Side-chain chemistry at a nanobody interface with p53 and DNA damage-regulated protein 1

A surface that mixes charged and nonpolar side chains poses a double problem: a binder must cover the hydrocarbon while compensating any charge that it removes from water. The site considered here, on p53 and DNA damage-regulated protein 1, is such a surface, with leucines and valines lying among glutamates on a helix bordered by loops.

The target sequence is: MLSPEAERVLRYLVEVEELAEEVLADKRQIVDLDTKRNRNREGLRALQKDLSLTEDVMVCFGNMFIRMPHPETKEMIEKDQEHLDKEIERLRKQLKVKVNRLFEAQGKPELKGFNLTPLNQDELKALKVILKG

The starting binder is a nanobody of 120 residues: DVQLVESGGGLVQAGGSLRLSCAASGFTISKSLMYWGRQAPGKGREWVSGISGLLGLRAYASSVKGRFTISRDNAKNTLYLQMNNLKPEDTALYYCARSLISRGESFSYWGQGTQVTVSS

Modelled complex:
């Protein structure tokens, strides 16, 4: 049986690890959504350069290609961009809160006496990049 | 199955150093909360140092801060405890452990331990 102080330190480490896992999961989701947003930008750029008034374009839905009218395809992509922008912004706000909680958890006075090793510079840089988005 | 095998203990003069090893099998130490504990004769178990899985956050008991360093080698699935400036009070059977606290439990898996004896 460990002392109550030792159990509290272990529970704190678990809490910080769970919070860090949530931060990394949100980061992965933001990266995934941003990748789709970049593909949509490339699609819009291609549609703008093709001014031949092509009535149909081929659009990828998952692993399927579908022929769609050019104006409707552009509108669909623009609506998807608006949705992706909103979702990325929501996730960034959520991530900022979780990162602040992670920093606060590391700075708790009752745990500083246990010589906690702070996040290293690589971990801090990764979190800073995510926050600046 | 979970197995923890400690090694590296021995007899050392006060002021000396030892490095303990804990070879783990049956689970991945880089995804686990790991720690070292010790038990001196006639005393209860004392937590010494721990390392978190994902971030590698390290914590030390006040009695060993500045003298002991916990580390791991994820490729070898091995936990280490570097013990410097050893004192007779550090004499104990040293155990490595895997904590299950993150799963709603307060249990730990313990190895058999390795004896460290520090002479004056």
């Amino acid at each position: 049986m460990l002392s109550p102080e030792a159990e509290r330190v272990l529970r704190y480490l678990v809490e910080v690890e769970e919070l860090a896992e949530e931060v990394l999961a949100d980061k992965r989701q933001i990266v995934d959504l941003d990748t789709k947003r970049n593909r949509n930008r490339e699609g819009l750029r291609a549609l703008q350069k093709d001014l031949s008034l092509t009535e149909d374009v081929m659009v990828c839905f998952g692993n399927m290609f579908i022929r769609m009218p050019h104006p409707e395809t552009k509108e669909m992509i623009e609506k998807d961009q608006e949705h992706l922008d909103k979702e990325i912004e929501r996730l960034r706000k959520q991530l900022k809160v979780k990162v602040n909680r992670l920093f606060e958890a590391q700075g708790k006075p009752e745990l500083k006496g246990f010589n906690l090793t702070p996040l290293n510079q690589d971990e801090l840089k990764a979190l800073k990049v995510i926050l600046k988005g | 199955d979970v197995q923890l095998v400690e090694s590296g203990g021995g007899l050392v003069q006060a002021g000396g150093s030892l490095r303990l090893s804990c070879a783990a099998s049956g689970f991945t130490i880089s995804k686990s909360l790991m720690y070292w504990g010790r038990q001196a004769p006639g005393k209860g178990r004392e937590w010494v140092s721990g390392i978190s899985g994902l971030l590698g956050l390290r914590a030390y008991a006040s009695s060993v801060k500045g003298r002991f360093t916990i580390s791991r080698d994820n490729a070898k699935n091995t936990l280490y405890l570097q013990m410097n400036n050893l004192k007779p009070e550090d004499t104990a059977l040293y155990y490595c452990a895997r904590s299950l606290i993150s799963r709603g439990e307060s249990f730990s898996y313990w190895g058999q331990g390795t004896q460290v004896t520090v002479s004056s």

All structures are computed, and each reported effect rests on a model's assessment of the interface rather than on measurement. Residues are numbered sequentially along each chain, without an antibody numbering scheme. Each trial makes one substitution in the working design, meaning the best design so far.

1. Scoring Ser52Leu, in the binder's second complementarity-determining region (CDR2), suggests poorer predicted binding. The substitution exchanges a small hydroxyl side chain for a larger nonpolar one. Neither the starting design nor the variant is placed reliably on the target, so contacts cannot explain the difference. Ser52 stays.

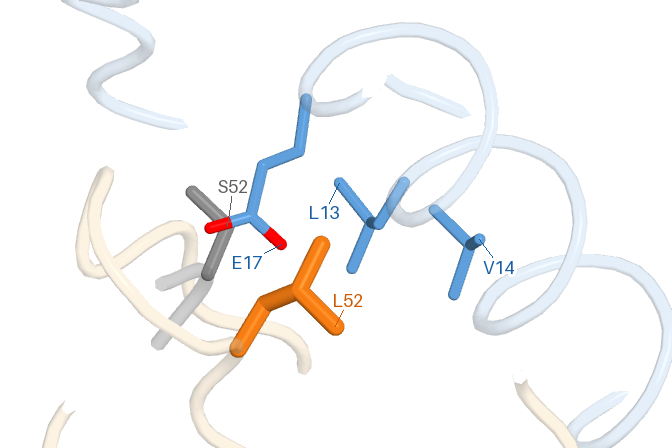
Ser52Leu is shown with the old side chain in gray, the new one in orange, and target residues Leu13, Val14 and Glu17 in blue. In every panel, a dashed line is a polar contact in that particular model; the discussion ignores those that don't recur across predictions.

2. Comparing Leu54Arg, also in CDR2, with the working design gives the predicted advantage to the variant. A defined binding geometry now emerges, in which Arg54 makes a backbone hydrogen bond to target Glu17 and lies against target Glu21, forming a salt bridge. A polar side chain probably suits this acidic patch better than leucine does. Arg54 is carried forward.

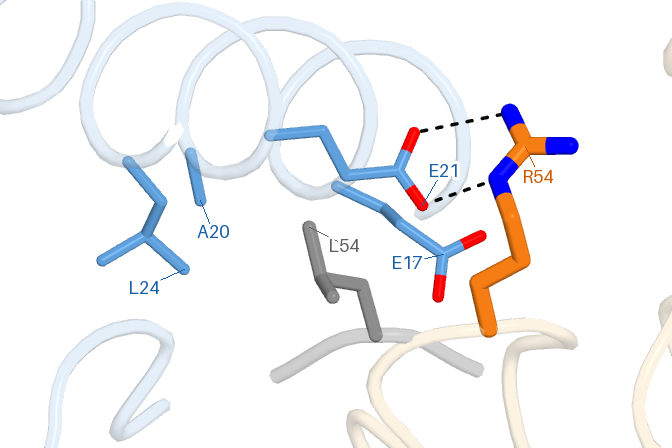
Leu54Arg is shown with target Glu17, Ala20, Glu21 and Leu24.

3. Ser106Arg, in CDR3, is expected to leave binding about as it is. Serine only grazes target Glu7, whereas arginine forms a salt bridge with it. The attraction may be offset by the cost of desolvating the charges and ordering a long side chain. The substitution is not retained.

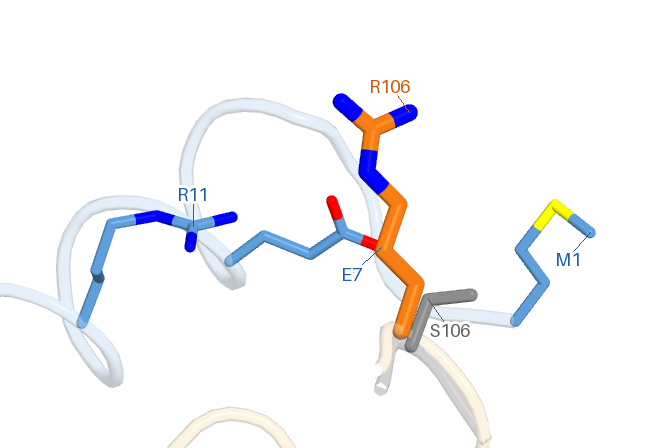
Ser106Arg is shown with target Met1, Glu7 and Arg11.

4. If Arg54Tyr is tested, it is predicted to fall far behind the working design. Arginine engages target Glu17 and Glu21, but with tyrosine the nanobody no longer has a dependable placement. A rigid, uncharged ring plausibly fits poorly beside these carboxylates, despite its hydroxyl. Arg54 remains.

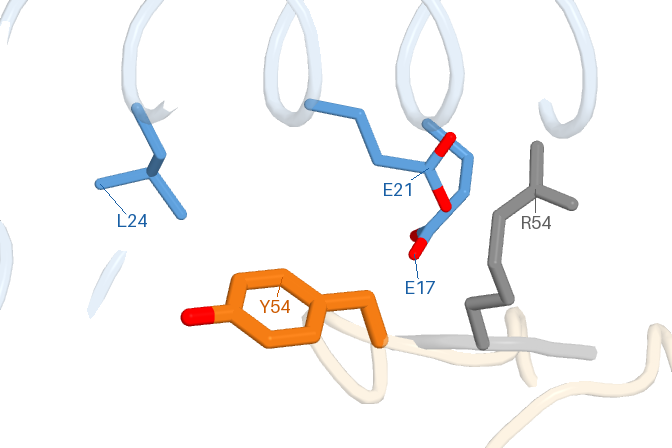
Arg54Tyr is shown with target Glu17, Glu21 and Leu24.

5. Scoring Arg54Asn suggests essentially unchanged predicted binding. Asparagine keeps the backbone hydrogen bond to target Glu17 and the packing against Glu21, and replaces the salt bridge with a hydrogen bond. Binder Gly53 loses its backbone bond to Glu17. A suitably placed hydrogen-bond donor thus seems sufficient at position 54, even without a charge. The working design keeps arginine.

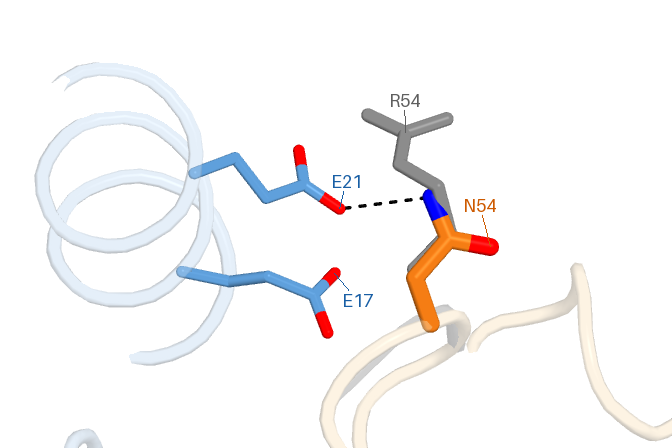
Arg54Asn is shown with target Glu17 and Glu21.

6. Between Ser99Gly, in CDR3, and the working design, the prediction is a tie. Neither residue has a persistent contact with the target. Further along the loop, binder Ile101 loses its packing against target Glu7, as does binder Ser102 against target Val14, apparently at little cost. Ser99 is kept.

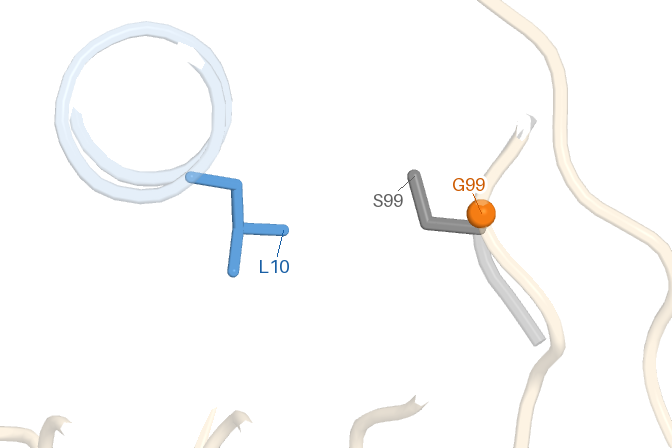
Ser99Gly is shown with target Leu10.

7. Ser106Ile is expected to make little difference to binding. Where serine skims target Glu7, isoleucine rests against Glu7, Leu10 and Arg11. Binder Leu33 and Ile101 gain contact with target Val14, and binder Gly104 makes a backbone hydrogen bond to Arg11. However, Ile101 leaves Glu7 and binder Ser102 leaves Val14, so gains and losses may cancel. The variant is set aside.

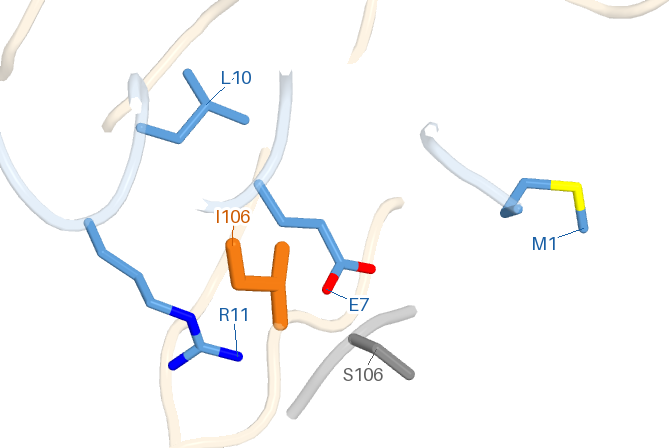
Ser106Ile is shown with target Met1, Glu7, Leu10 and Arg11.

8. In a test, Gly56Tyr in CDR2 would be expected to trail the working design. Glycine lightly touches target Glu17, while tyrosine finds no lasting partner, and binder Ser52 loses its hydrogen bond to Glu17. Glycine may permit a loop conformation that positions its neighbours around this glutamate. Gly56 stays.

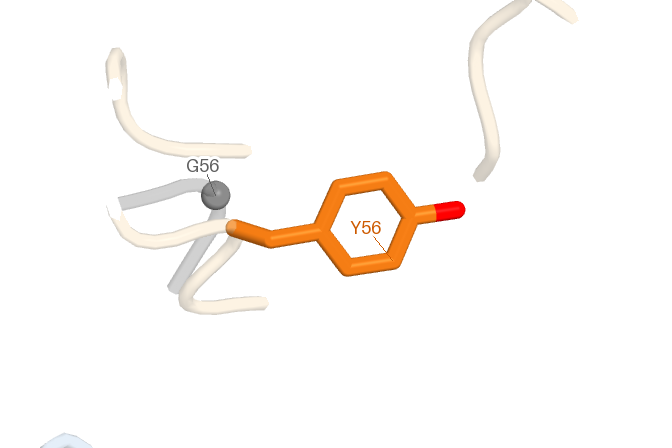
Gly56Tyr is shown, with no target residue near enough to be drawn.

9. Scoring Leu55Arg, in CDR2, points to better predicted binding. Leucine lies against target Glu17, Ala20 and Glu21, with a backbone hydrogen bond to Glu17. Arginine gives up only the Ala20 contact, and adds salt bridges to target Glu21 and Glu123 and a hydrogen bond to the backbone of target Pro118. Its length and guanidinium group appear to let it join two segments that are distant in the target sequence. Arg55 enters the working design.

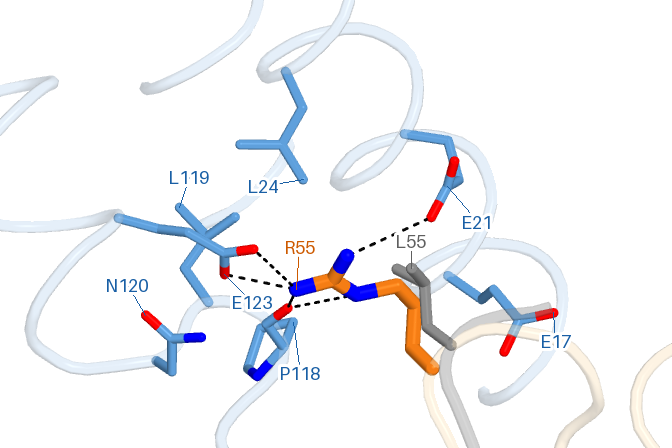
Leu55Arg is shown with target Glu17, Glu21, Leu24, Pro118, Leu119, Asn120 and Glu123.

10. Setting Gly50Lys, in CDR2, against the working design gives a large predicted advantage to the working design. Glycine sits just within reach of target Leu10 and Leu13, and with lysine the arrangement of the complex becomes uncertain. There is probably little room beside these leucines for a long side chain, and little to compensate its charge. Gly50 is retained.

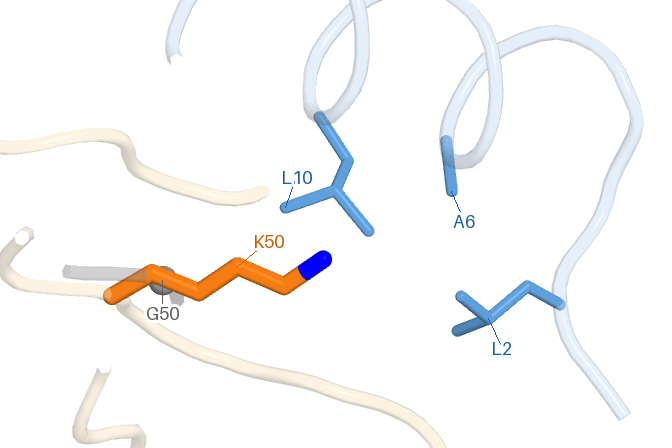
Gly50Lys is shown with target Leu2, Ala6 and Leu10.

11. Leu57Tyr, in CDR2, is expected to leave binding much the same. Tyrosine preserves leucine's packing against target Val16, Glu17 and Pro118, reaches Leu116, and forms a hydrogen bond to the Pro118 backbone. The shared packing may be what matters, since the additions bring no evident benefit. Leu57 stays.

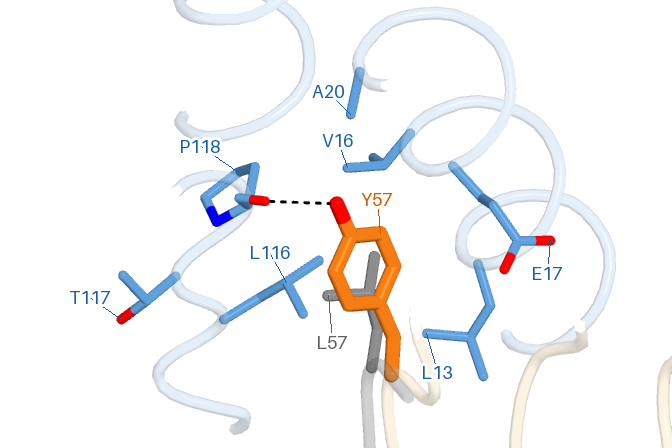
Leu57Tyr is shown with target Leu13, Val16, Glu17, Ala20, Leu116, Thr117 and Pro118.

12. If Ser52Thr is tested, it is predicted to come out ahead of the working design. Threonine keeps serine's hydrogen bond to target Glu17 and, with its extra methyl group, also fits against Leu13, Val14 and Glu17. Binder Leu33 gains contact with Val14, although binder Tyr35 loses target Leu10 and binder Gly53 loses its backbone bond to Glu17. Given the poorer result with leucine, added hydrocarbon seems to help when the side chain stays compact and retains its hydroxyl, though leucine was tried in an earlier background. Thr52 is carried forward.

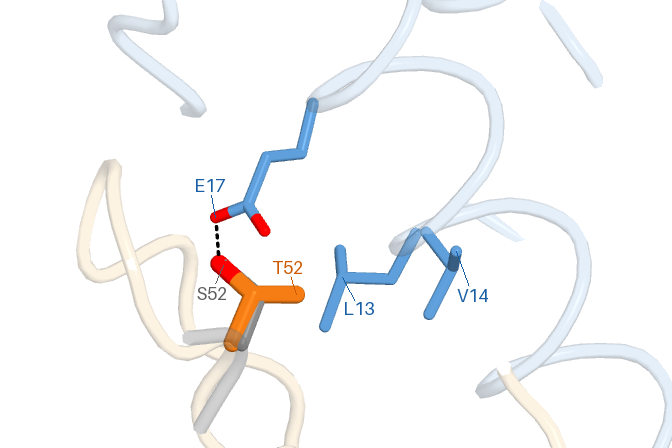
Ser52Thr is shown with target Leu13, Val14 and Glu17.

13. Scoring Gly50Arg suggests much poorer predicted binding. Glycine's marginal contact with target Leu10 and Leu13 gives way, as with lysine, to a complex that cannot be modelled with confidence. Both replacements are long and cationic, so the effects of bulk and charge cannot be separated. Gly50 remains.

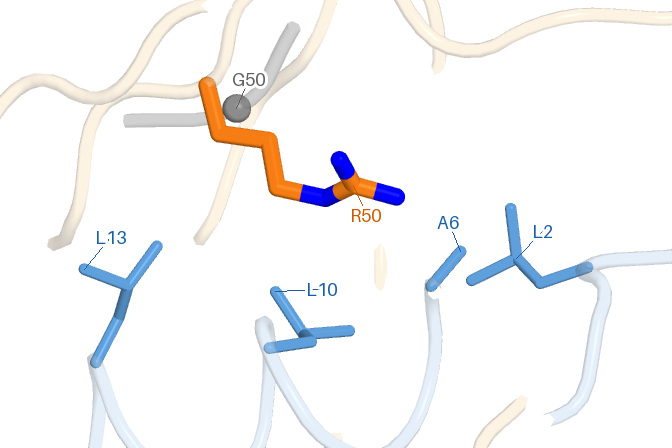
Gly50Arg is shown with target Leu2, Ala6, Leu10 and Leu13.

14. Ile101Leu, in CDR3, ties with the working design in predicted binding. Isoleucine lies against target Glu7, Leu10 and Arg11, and leucine keeps Glu7 and Leu10 while losing Arg11. The position appears to tolerate either branching pattern in an aliphatic side chain of this size. Ile101 is kept.

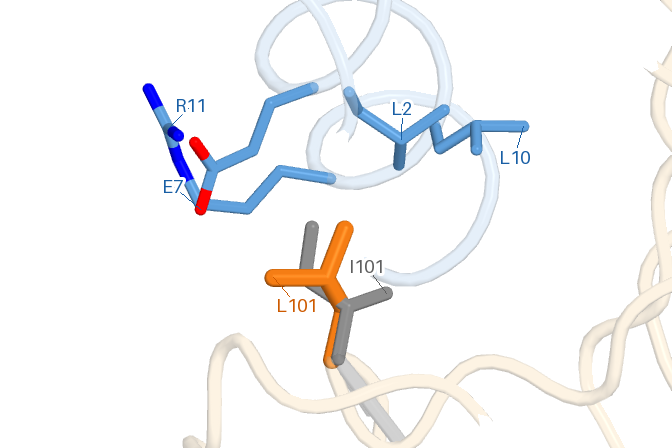
Ile101Leu is shown with target Leu2, Glu7, Leu10 and Arg11.

15. Ser99Leu is expected to have no appreciable effect on binding. Unlike serine, leucine reaches target Leu2 and Leu10. Binder Tyr35 regains Leu10, and hydrogen bonds form from the binder's Gly104 backbone to target Arg11 and from its Ser106 to target Glu7. Meanwhile, binder Ile101 loses Glu7 and Leu10, and binder Ser102 loses target Val14. CDR3 again seems to exchange one set of contacts for an equivalent one. Ser99 stays.

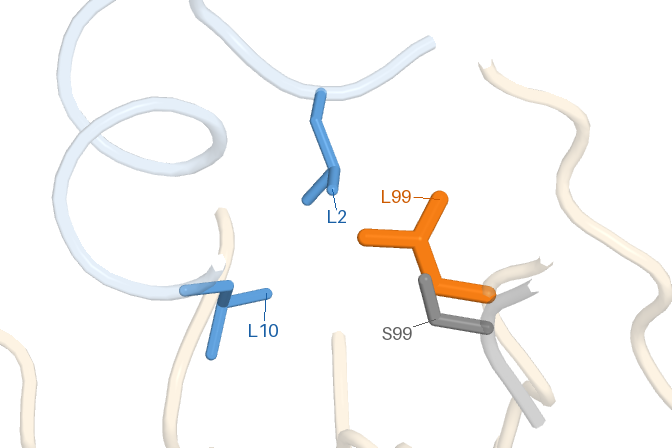
Ser99Leu is shown with target Leu2 and Leu10.

16. If tested, Ser108Glu in CDR3 is predicted to run level with the working design. Serine has no stable target contact, and glutamate merely brushes target Met1 and Leu2, while binder Ile101 loses its packing against target Leu10. The new charge probably remains solvated at the rim of the interface. It is not adopted.

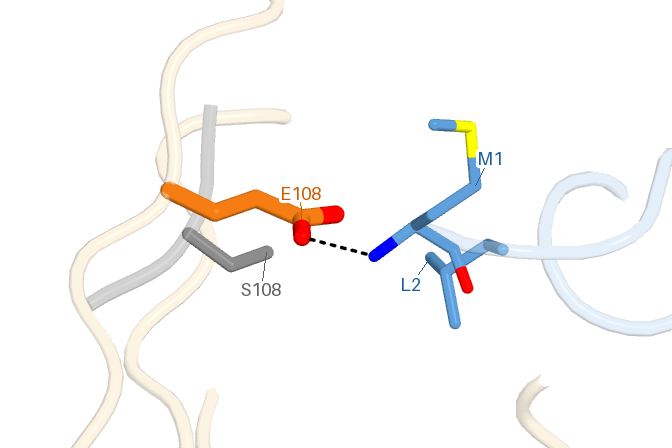
Ser108Glu is shown with target Met1 and Leu2.

17. Scoring Arg58Ala, in CDR2, suggests no real change in predicted binding. Both residues make only glancing contact with target Leu13, Phe114 and Leu116. Since most of the side chain can be removed without consequence, this arginine probably contributes little to the interface. The working design is unchanged.

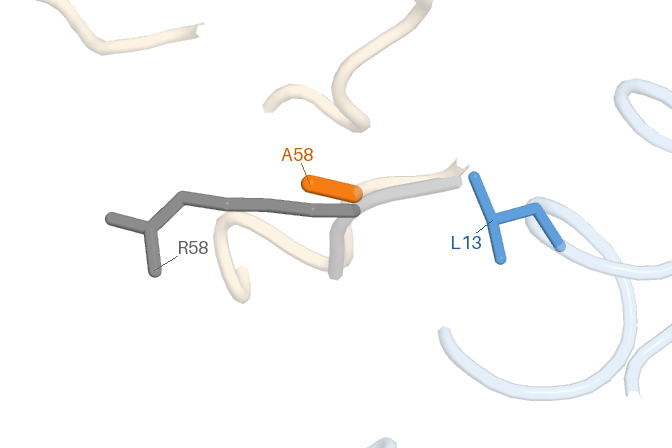
Arg58Ala is shown with target Leu13.

18. For Ala59Asn, in CDR2, the predicted comparison strongly favors the working design. Both residues sit against target Leu13 and Phe114, so the contacts alone do not explain the loss. One possibility is that the larger, polar amide sheds water against this nonpolar surface without gaining a hydrogen bond in return. Ala59 is retained.

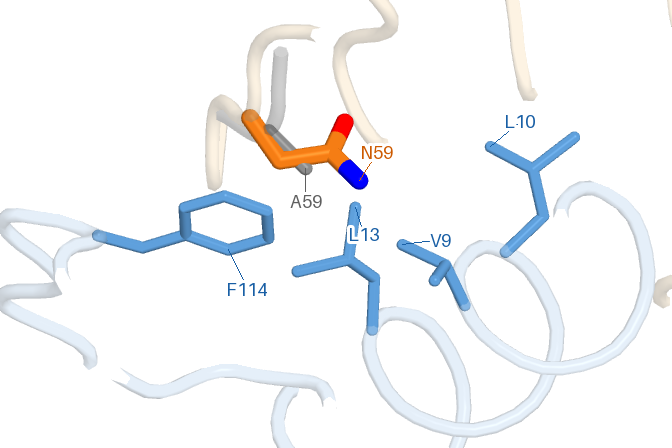
Ala59Asn is shown with target Val9, Leu10, Leu13 and Phe114.

The best design overall combines Ser52Thr, Leu54Arg and Leu55Arg. It is predicted to bind far better than the starting nanobody, and its interface is modelled with confidence.

Its sequence is: DVQLVESGGGLVQAGGSLRLSCAASGFTISKSLMYWGRQAPGKGREWVSGITGRRGLRAYASSVKGRFTISRDNAKNTLYLQMNNLKPEDTALYYCARSLISRGESFSYWGQGTQVTVSS

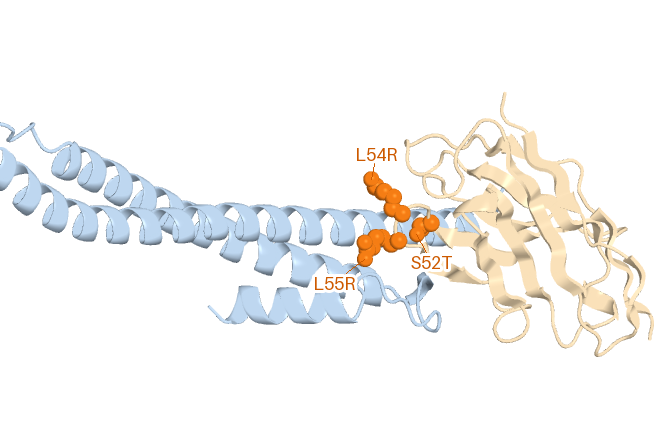
The final complex is shown with the target in pale blue, the binder in pale orange, and the side chains that differ from the start as orange spheres.

The predictions favor a binder whose CDR2 meets the target's acidic patch with polar groups. At position 52 they favor threonine, which bonds to target Glu17 while covering Leu13 and Val14. At position 55 they favor arginine, which spans target Glu21, Glu123 and the Pro118 backbone. Position 54 accepts arginine or asparagine in preference to leucine or tyrosine. In the final complex, Arg54 retains its backbone bond and packing but has no salt bridge, consistent with its charge being dispensable.

The target's nonpolar surface is met by nonpolar groups. Binder Leu57, for which tyrosine serves about equally, lies against target Leu13, Val16 and Pro118, and binder Ala59 against Leu13 and Phe114. The binder's CDR1 residues Leu33 and Tyr35 and framework Trp47 together cover target Leu2, Ala6, Leu10 and Val14, and its Lys65 lies on Phe114, although no trial probes these positions. CDR3 touches the target through Ile101 and Ser102, but none of the substitutions in that loop improves predicted binding, even when contacts are added.

Finally, the predictions favor keeping Gly50, Gly56 and Ala59 small. The changes to avoid are a long cationic side chain at position 50, tyrosine at 54 or 56, leucine at 52, and a polar amide at 59. Positive charge is favored where it reaches target Glu21 and Glu123, and offers no predicted advantage at the other positions tried.